Side-chain swaps in a minibinder for a Streptomyces DUF3515 protein

A binder at this site on a Streptomyces DUF3515 family protein had to match a chemically mixed surface: strands and loops offering backbone hydrogen bonds, nonpolar side chains among them, and charged helices nearby.

Target sequence: MRSIPSAPHAANAKCDDVTAKTPENVHGHDRDWFTGEGVEAWGDHEVILRCGVTEPTPNINLCITANGVDWVLDEKRLAKDGVAVLTTYGRSPAVEVTYHGAREEAAGVVASLNSAVKWIPQESKCIGASDINALQGSTI

Starting 65-residue minibinder: QEIDYSFPVDPTKNPELNKEAVRMEEAFTKKGRALEKKGDEKGEEKLAEIRQKAVKEYLKKVAKQ

Folding the sequences together gives this model.
């Protein structure tokens, strides 16, 4: 088993809070035992969380909003390798989740990690169906 | 669990561009969910390609503002 490399900004103090707020079980998998700054994993690396990755900018990938947290899906990686890589959008530090299981489960996986990331202030937001009423009704 | 699909694009100062982004997302989400329910994986892949092209063109419009 190879070590998981820390992200460029894993030393951000908020990443200590991200890792501390992760659950012991994700998608039926127990937390893996390892050392790594800003890194947590479950199910023998079936699920990997890395805090402090490069923050996404506006792009062509799908955004998945799970319980109020926006995640950008690396669609190229999914198509090429069958690996779901999701990164928080509009939050600093950005948090990456990698899921090696079935692609249709990935949204549920990141939803279960909500407590680790939702507390980070969101400064930009994926635009979606829930924004129609706010945009149409806005006077500002 | 409450799951929604959206695009990683920021709201703009142009309300018509914002409406375009939202309507585009709504249309692609509806079609994607229908294809997923059928288990039509090839249809989902084709829809993703069409969506990515549409979002790319939208981002070009935003960059020209």
């Amino acid at each position: 088993m190879r070590s998981i490399p820390s992200a460029p900004h894993a030393a951000n103090a908020k990443c200590d809070d991200v890792t501390a707020k992760t659950p012991e079980n994700v998608h039926g998998h127990d937390r893996d035992w390892f050392t790594g700054e800003g890194v947590e994993a479950w199910g023998d690396h079936e699920v990997i969380l890395r805090c402090g990755v490069t923050e996404p900018t506006p792009n062509i990938n799908l955004c998945i909003t799970a319980n109020g947290v926006d995640w950008v899906l690396d669609e190229k990686r999914l198509a090429k390798d069958g690996v779901a890589v999701l990164t928080t959008y509009g939050r600093s530090p950005a948090v990456e989740v990698t899921y090696h299981g079935a692609r249709e489960e990935a949204a549920g996986v990141v939803a279960s990690l909500n407590s680790a990331v939702k507390w980070i202030p969101q400064e930009s937001k994926c635009i979606g169906a829930s924004d129609i009423n706010a945009l149409q009704g806005s006077t500002i | 669990q409450e799951i929604d699909y959206s695009f990683p694009v920021d709201p703009t100062k142009n309300p018509e561009l914002n409406k375009e982004a939202v309507r585009m997302e709504e249309a692609f989400t509806k079609k994607g969910r229908a294809l997923e329910k059928k288990g039509d994986e090839k249809g989902e892949e084709k829809l993703a390609e069409i969506r990515q092209k549409a979002v790319k063109e939208y981002l070009k419009k935003v960059a020209k503002q």

All structures and binding effects here were computed with a model, and none was measured. Each variant was made from, and compared with, the best design so far, called the reference. Swaps always refer to binder residues.

1. Arg51→Ser replaced a residue in the binder's second helix that formed a salt bridge with target Glu75, hydrogen-bonded to the backbone of target Ile60 and lay against target Leu62. Computed binding went down. The variant could not be placed reliably, but serine, short and uncharged, probably could not maintain these interactions.

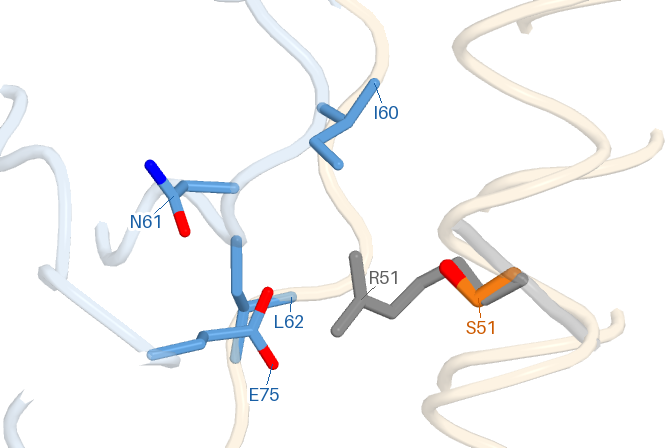
Arg51→Ser laid onto the reference pose near target Ile60, Leu62 and Glu75, with the old side chain gray, the new one orange and target residues blue. Here and below, any dashes link polar atoms that lie close in one sampled model; the text follows the consensus of the predictions, so the two can differ.

2. Pro8→His + Ala21→Ile changed a loop proline and a first-helix alanine. The proline nestled among target Asn59, Asn61, Cys63, Val72 and Tyr89, sharing a backbone hydrogen bond with Asn59, while the alanine touched target Ile127. The pair underperformed in silico. No dependable pose emerged, and either larger side chain might have caused crowding.

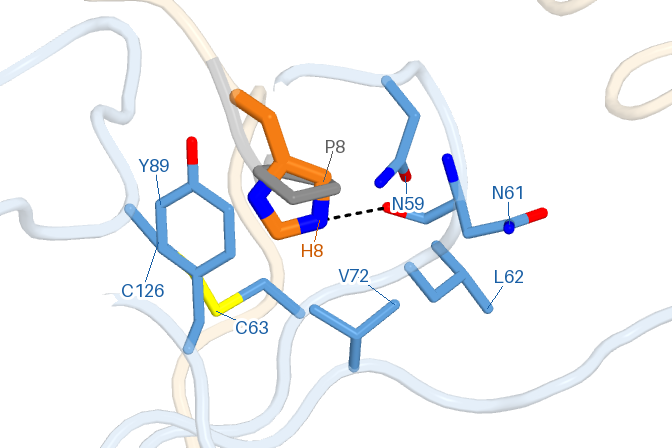
Pro8→His with target Asn59, Asn61, Cys63, Val72 and Tyr89.

3. Pro8→Ile altered only the proline in that pocket. This swap was predicted to be deleterious. Its contacts were uncertain, but the result suggested that nonpolar character was not enough, and that proline's compact ring or restricted backbone mattered.

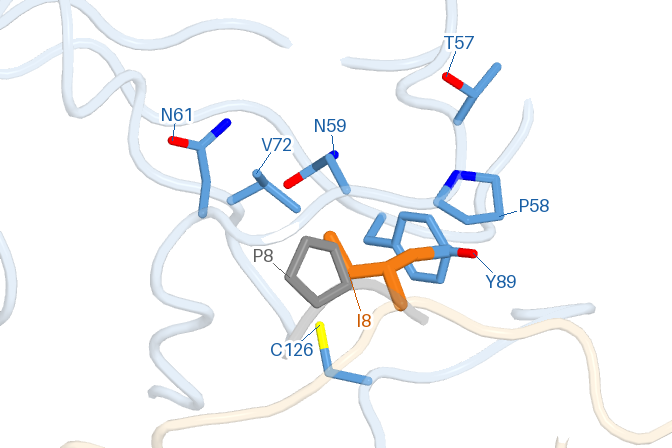
Pro8→Ile with target Asn59, Asn61, Val72 and Tyr89.

4. Phe7→Leu exchanged a loop residue that shared a backbone hydrogen bond with target Ile127. Computed binding went up sharply, and the variant became the reference. Leucine kept that bond while nearby contacts shifted: binder Asp4 and Tyr5 reached target Ala129, binder Ile3 moved from target Ala66 to Ile64, and binder Glu2 lost its bonds to target Asn67. The smaller side chain may have let this segment settle more easily, although its own contacts did not explain the gain.

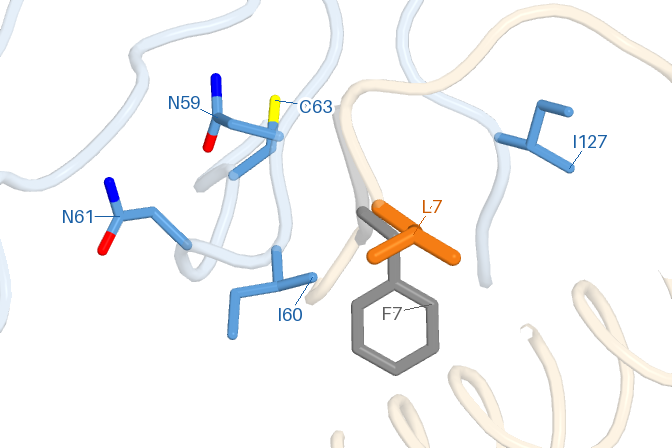
Phe7→Leu with target Asn61, Cys63 and Ile127.

5. Val9→Gly + Thr29→Glu replaced a loop valine that grazed target Pro58, Asn59, Tyr89, Lys125 and Ile127, and a first-helix threonine resting on target Ala129. The variant underperformed badly in silico, and its position on the target was unresolved. Glycine may have loosened the loop, or glutamate may have brought charge against a nonpolar spot.

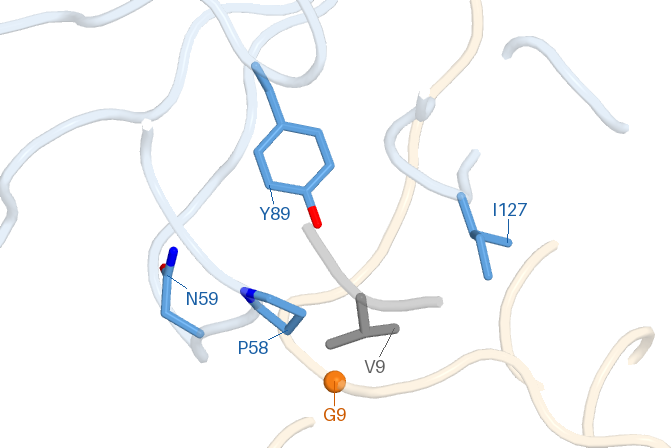
Val9→Gly laid onto the reference pose near target Pro58, Asn59, Tyr89 and Ile127.

6. Pro8→Phe + Pro11→Ile removed two loop prolines, the first in the pocket by target Tyr89 and the second against target Ile127. Together they were predicted to be strongly deleterious. With no trustworthy pose, excess bulk and lost loop rigidity both remained plausible causes.

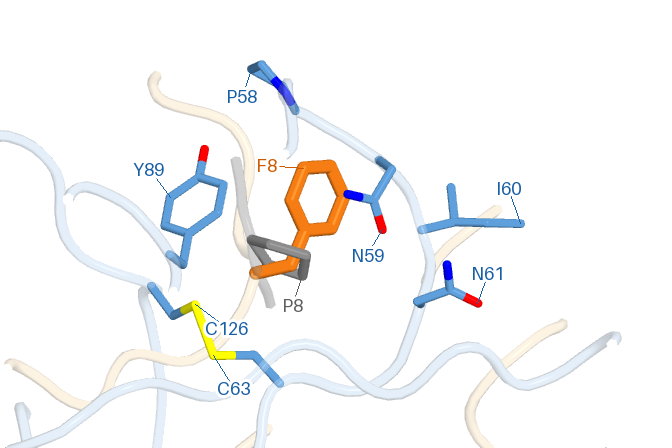
Pro8→Phe laid onto the reference pose near target Asn59, Asn61, Cys63 and Tyr89.

7. Tyr5→Phe + Glu26→Arg changed a strand tyrosine, which touched target Leu62 and paired with the backbone of target Ala129, and a first-helix glutamate lying against target Ala129 and Ile132. Computed binding went down steeply. Phenylalanine preserved the tyrosine's contacts, but binder Arg26 and Val22 no longer met target Ile132, and binder Gln1 left target Ala111. The charge reversal may have displaced the helix, though the missing hydroxyl could also have mattered.

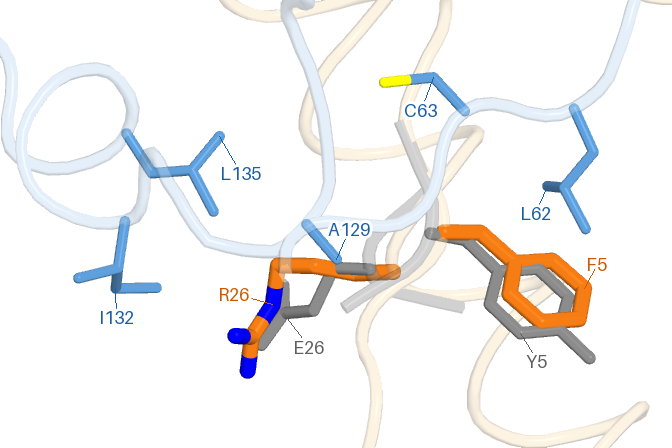
Tyr5→Phe + Glu26→Arg with target Leu62, Ala129 and Ile132.

8. Val22→Leu lengthened a first-helix side chain seated against target Asp131, Ile132 and Leu135. It was predicted to be highly deleterious, and no reliable complex resulted. The space there probably suited valine's short, branched shape too closely to accept an extra carbon.

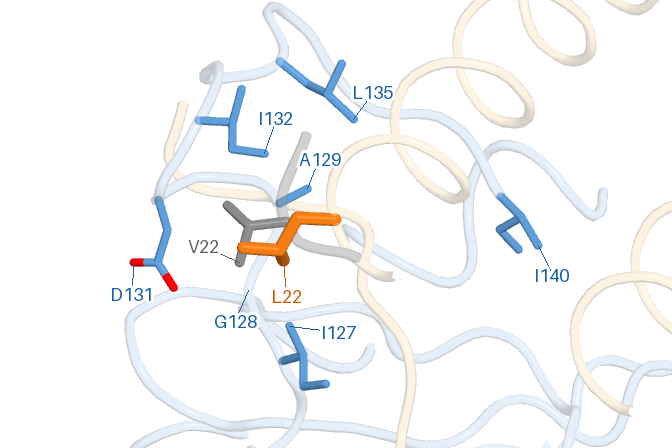
Val22→Leu with target Asp131, Ile132 and Leu135.

9. Glu25→Asn + Glu45→Asp shortened a first-helix residue touching target Gly128 and a second-helix residue salt-bridged to target Arg103. This variant outperformed the reference in silico and replaced it. Both contacts survived. Binder Glu2 regained target Asn67, binder Ile3 returned to target Ala66, and the binder strand released target Ala129. Shorter side chains may have eased the fit, but neither swap could be credited separately.

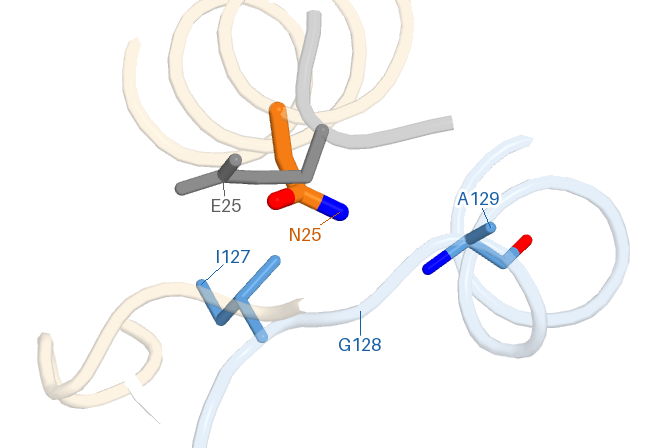
Glu25→Asn with target Ile127, Gly128 and Ala129.

10. Asp4→Leu + Pro8→Arg altered a strand residue paired with the backbone of target Thr65, along with the pocket proline. Computed binding went far down, leaving the binding geometry in doubt. A long, charged arginine was probably a poor substitute for proline, although the leucine's share was unknown.

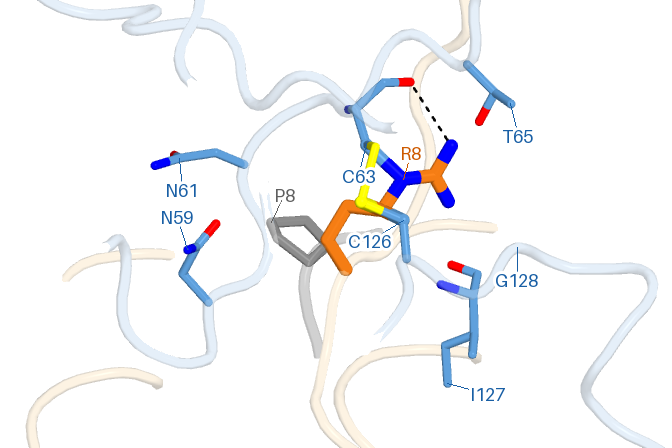
Pro8→Arg with target Asn59, Asn61 and Cys63.

11. Leu7→Tyr put an aromatic ring on the loop residue whose backbone bonded to target Ile127. In silico, it underperformed by a wide margin. The bond persisted, but binder Pro8 lost contact with target Cys63. Since leucine had also surpassed phenylalanine, aromatic bulk seemed to fit this position poorly.

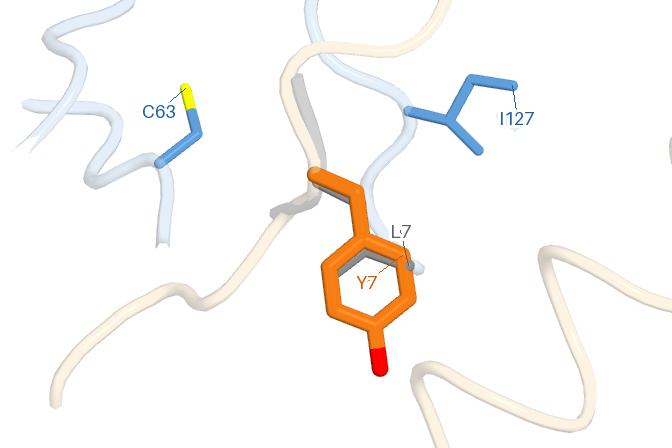
Leu7→Tyr with target Cys63 and Ile127.

12. Leu7→Phe + Asn25→Asp restored the starting residue beside target Ile127 and added a negative charge where asparagine touched target Gly128. The combination was predicted to be severely deleterious and gave no credible pose. Phenylalanine's return was a likely contributor, given variant 4, while the aspartate's effect could not be separated.

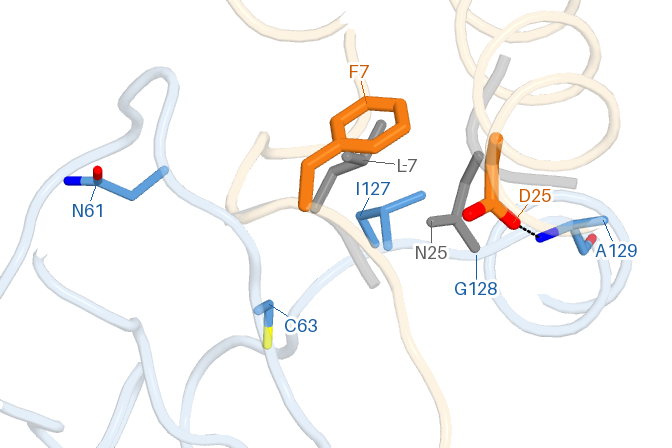
Leu7→Phe + Asn25→Asp with target Cys63, Ile127 and Gly128.

13. Ser6→Gly + Asp10→Pro removed two polar side chains. The strand serine hydrogen-bonded to target Thr65 and the Cys63 backbone and touched target Cys63 and Cys126, while the loop aspartate hydrogen-bonded to target Tyr89. Computed binding went up, and both swaps entered the reference. Glycine kept only the backbone pairing with target Cys63, and proline met target Pro58. Binder Glu41 gained a salt bridge to target Arg103, though it also neared the like-charged target Glu104, and some packing was lost at binder Pro8, Ala21 and Leu59. A stiffer loop or a less crowded strand may have outweighed the losses.

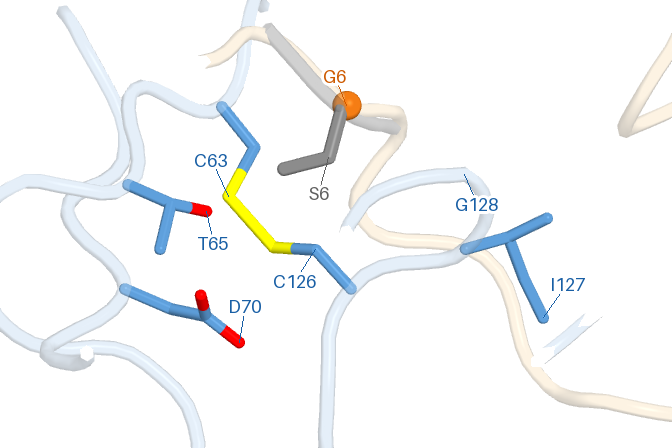
Ser6→Gly with target Cys63, Thr65 and Cys126.

14. Glu2→His + Pro8→Asn changed a loop residue bonded through its backbone to target Asn67, plus the pocket proline. The variant greatly underperformed in silico. Histidine retained the bonds. Asparagine kept the backbone bond to target Asn59, touched target Pro58 and Tyr89, and hydrogen-bonded to target Tyr89 and the Thr57 backbone. However, it gave up packing against target Asn59, Asn61 and Val72, and binder Gln52 lost its bond to target Asn61. The new polar bonds apparently did not replace proline's fit.

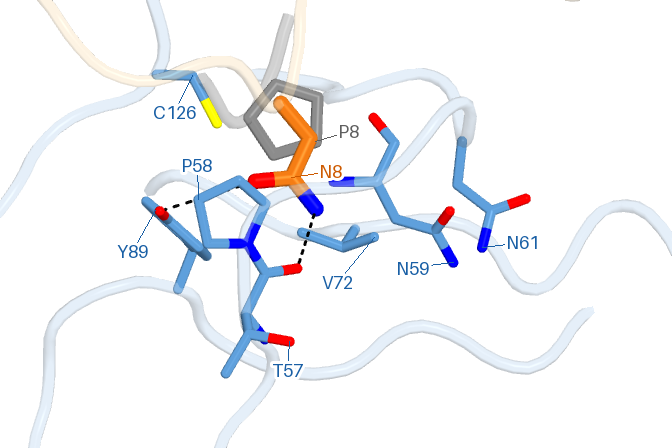
Pro8→Asn with target Thr57, Pro58, Asn59 and Tyr89.

15. Glu2→Gln + Arg51→Glu neutralized the residue bonded to target Asn67 and reversed the charge paired with target Glu75. Computed binding went down markedly. The arrangement of the complex was uncertain, but trading a salt bridge for repulsion was the likelier cause, consistent with variant 1.

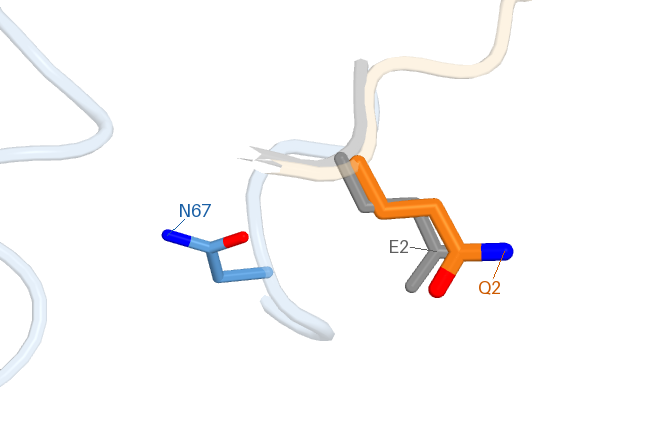
Glu2→Gln with target Asn67.

16. Glu2→Asp + Ala21→Gly trimmed the residue bonded to target Asn67 and an alanine that by then only brushed target Ile127. The pair was predicted to be roughly neutral, so the reference stayed. Contacts were unchanged, probably because one position worked through its backbone and the other lay at the margin.

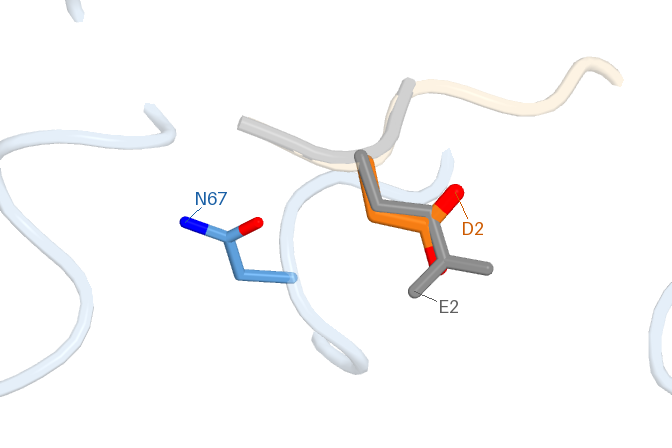
Glu2→Asp with target Asn67.

17. Gly6→Trp placed the largest side chain on the strand residue paired with target Cys63. It underperformed heavily in silico. Tryptophan kept the pairing and pressed against target Cys63, Ile127 and Gly128. Binder Pro8 gained contact with target Cys63 and a hydrogen bond to target Tyr89, and binder Val9 bonded to the backbone of target Ile127. These added contacts did not explain the drop, though accommodating the ring may have introduced strain.

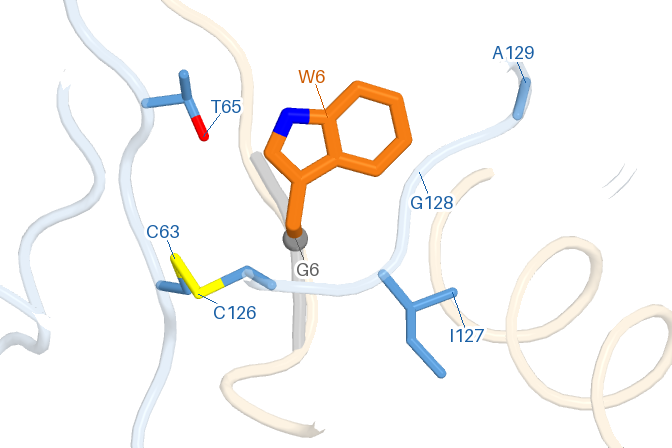
Gly6→Trp with target Cys63, Ile127 and Gly128.

The best design overall was variant 13, carrying Ser6→Gly + Phe7→Leu + Asp10→Pro + Glu25→Asn + Glu45→Asp. It far outperformed the start in silico, and its interface was predicted with confidence.

Final sequence: QEIDYGLPVPPTKNPELNKEAVRMNEAFTKKGRALEKKGDEKGEDKLAEIRQKAVKEYLKKVAKQ

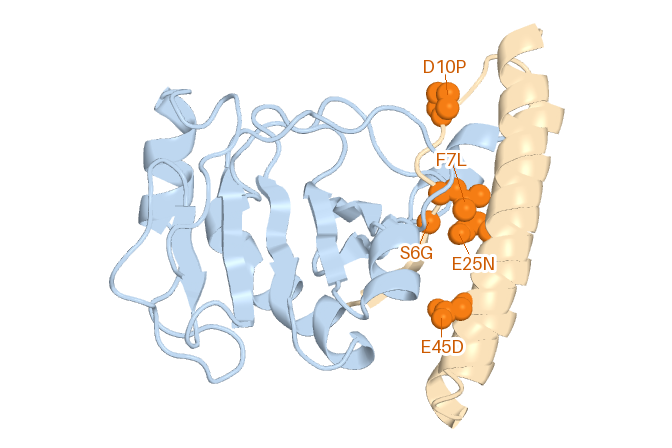
The whole final complex, with the target pale blue, the binder pale orange and side chains that differ from the start as orange spheres.

The predictions favored a binder whose residues 2, 4, 6, 7 and 8 made backbone hydrogen bonds to target Asn67, Thr65, Cys63, Ile127 and Asn59, respectively, with binder Ile3 and Tyr5 covering nonpolar surface alongside. The clearest side-chain preferences on the binder were aliphatic leucine at 7, compact proline at 8, short valine at 22, and long, positive arginine at 51, facing target Glu75. Binder Gly6 with Pro10, and Asn25 with Asp45, were supported only as pairs. In the final model, acidic binder residues 41, 44 and 45 also formed salt bridges with target Arg103.

The predictions argued against replacing binder Pro8, placing aromatic rings at 7, putting tryptophan at 6 or leucine at 22, and removing or reversing the charge at 51. On this surface they generally favored close-fitting side chains over bulkier ones, even where the bulk added contacts.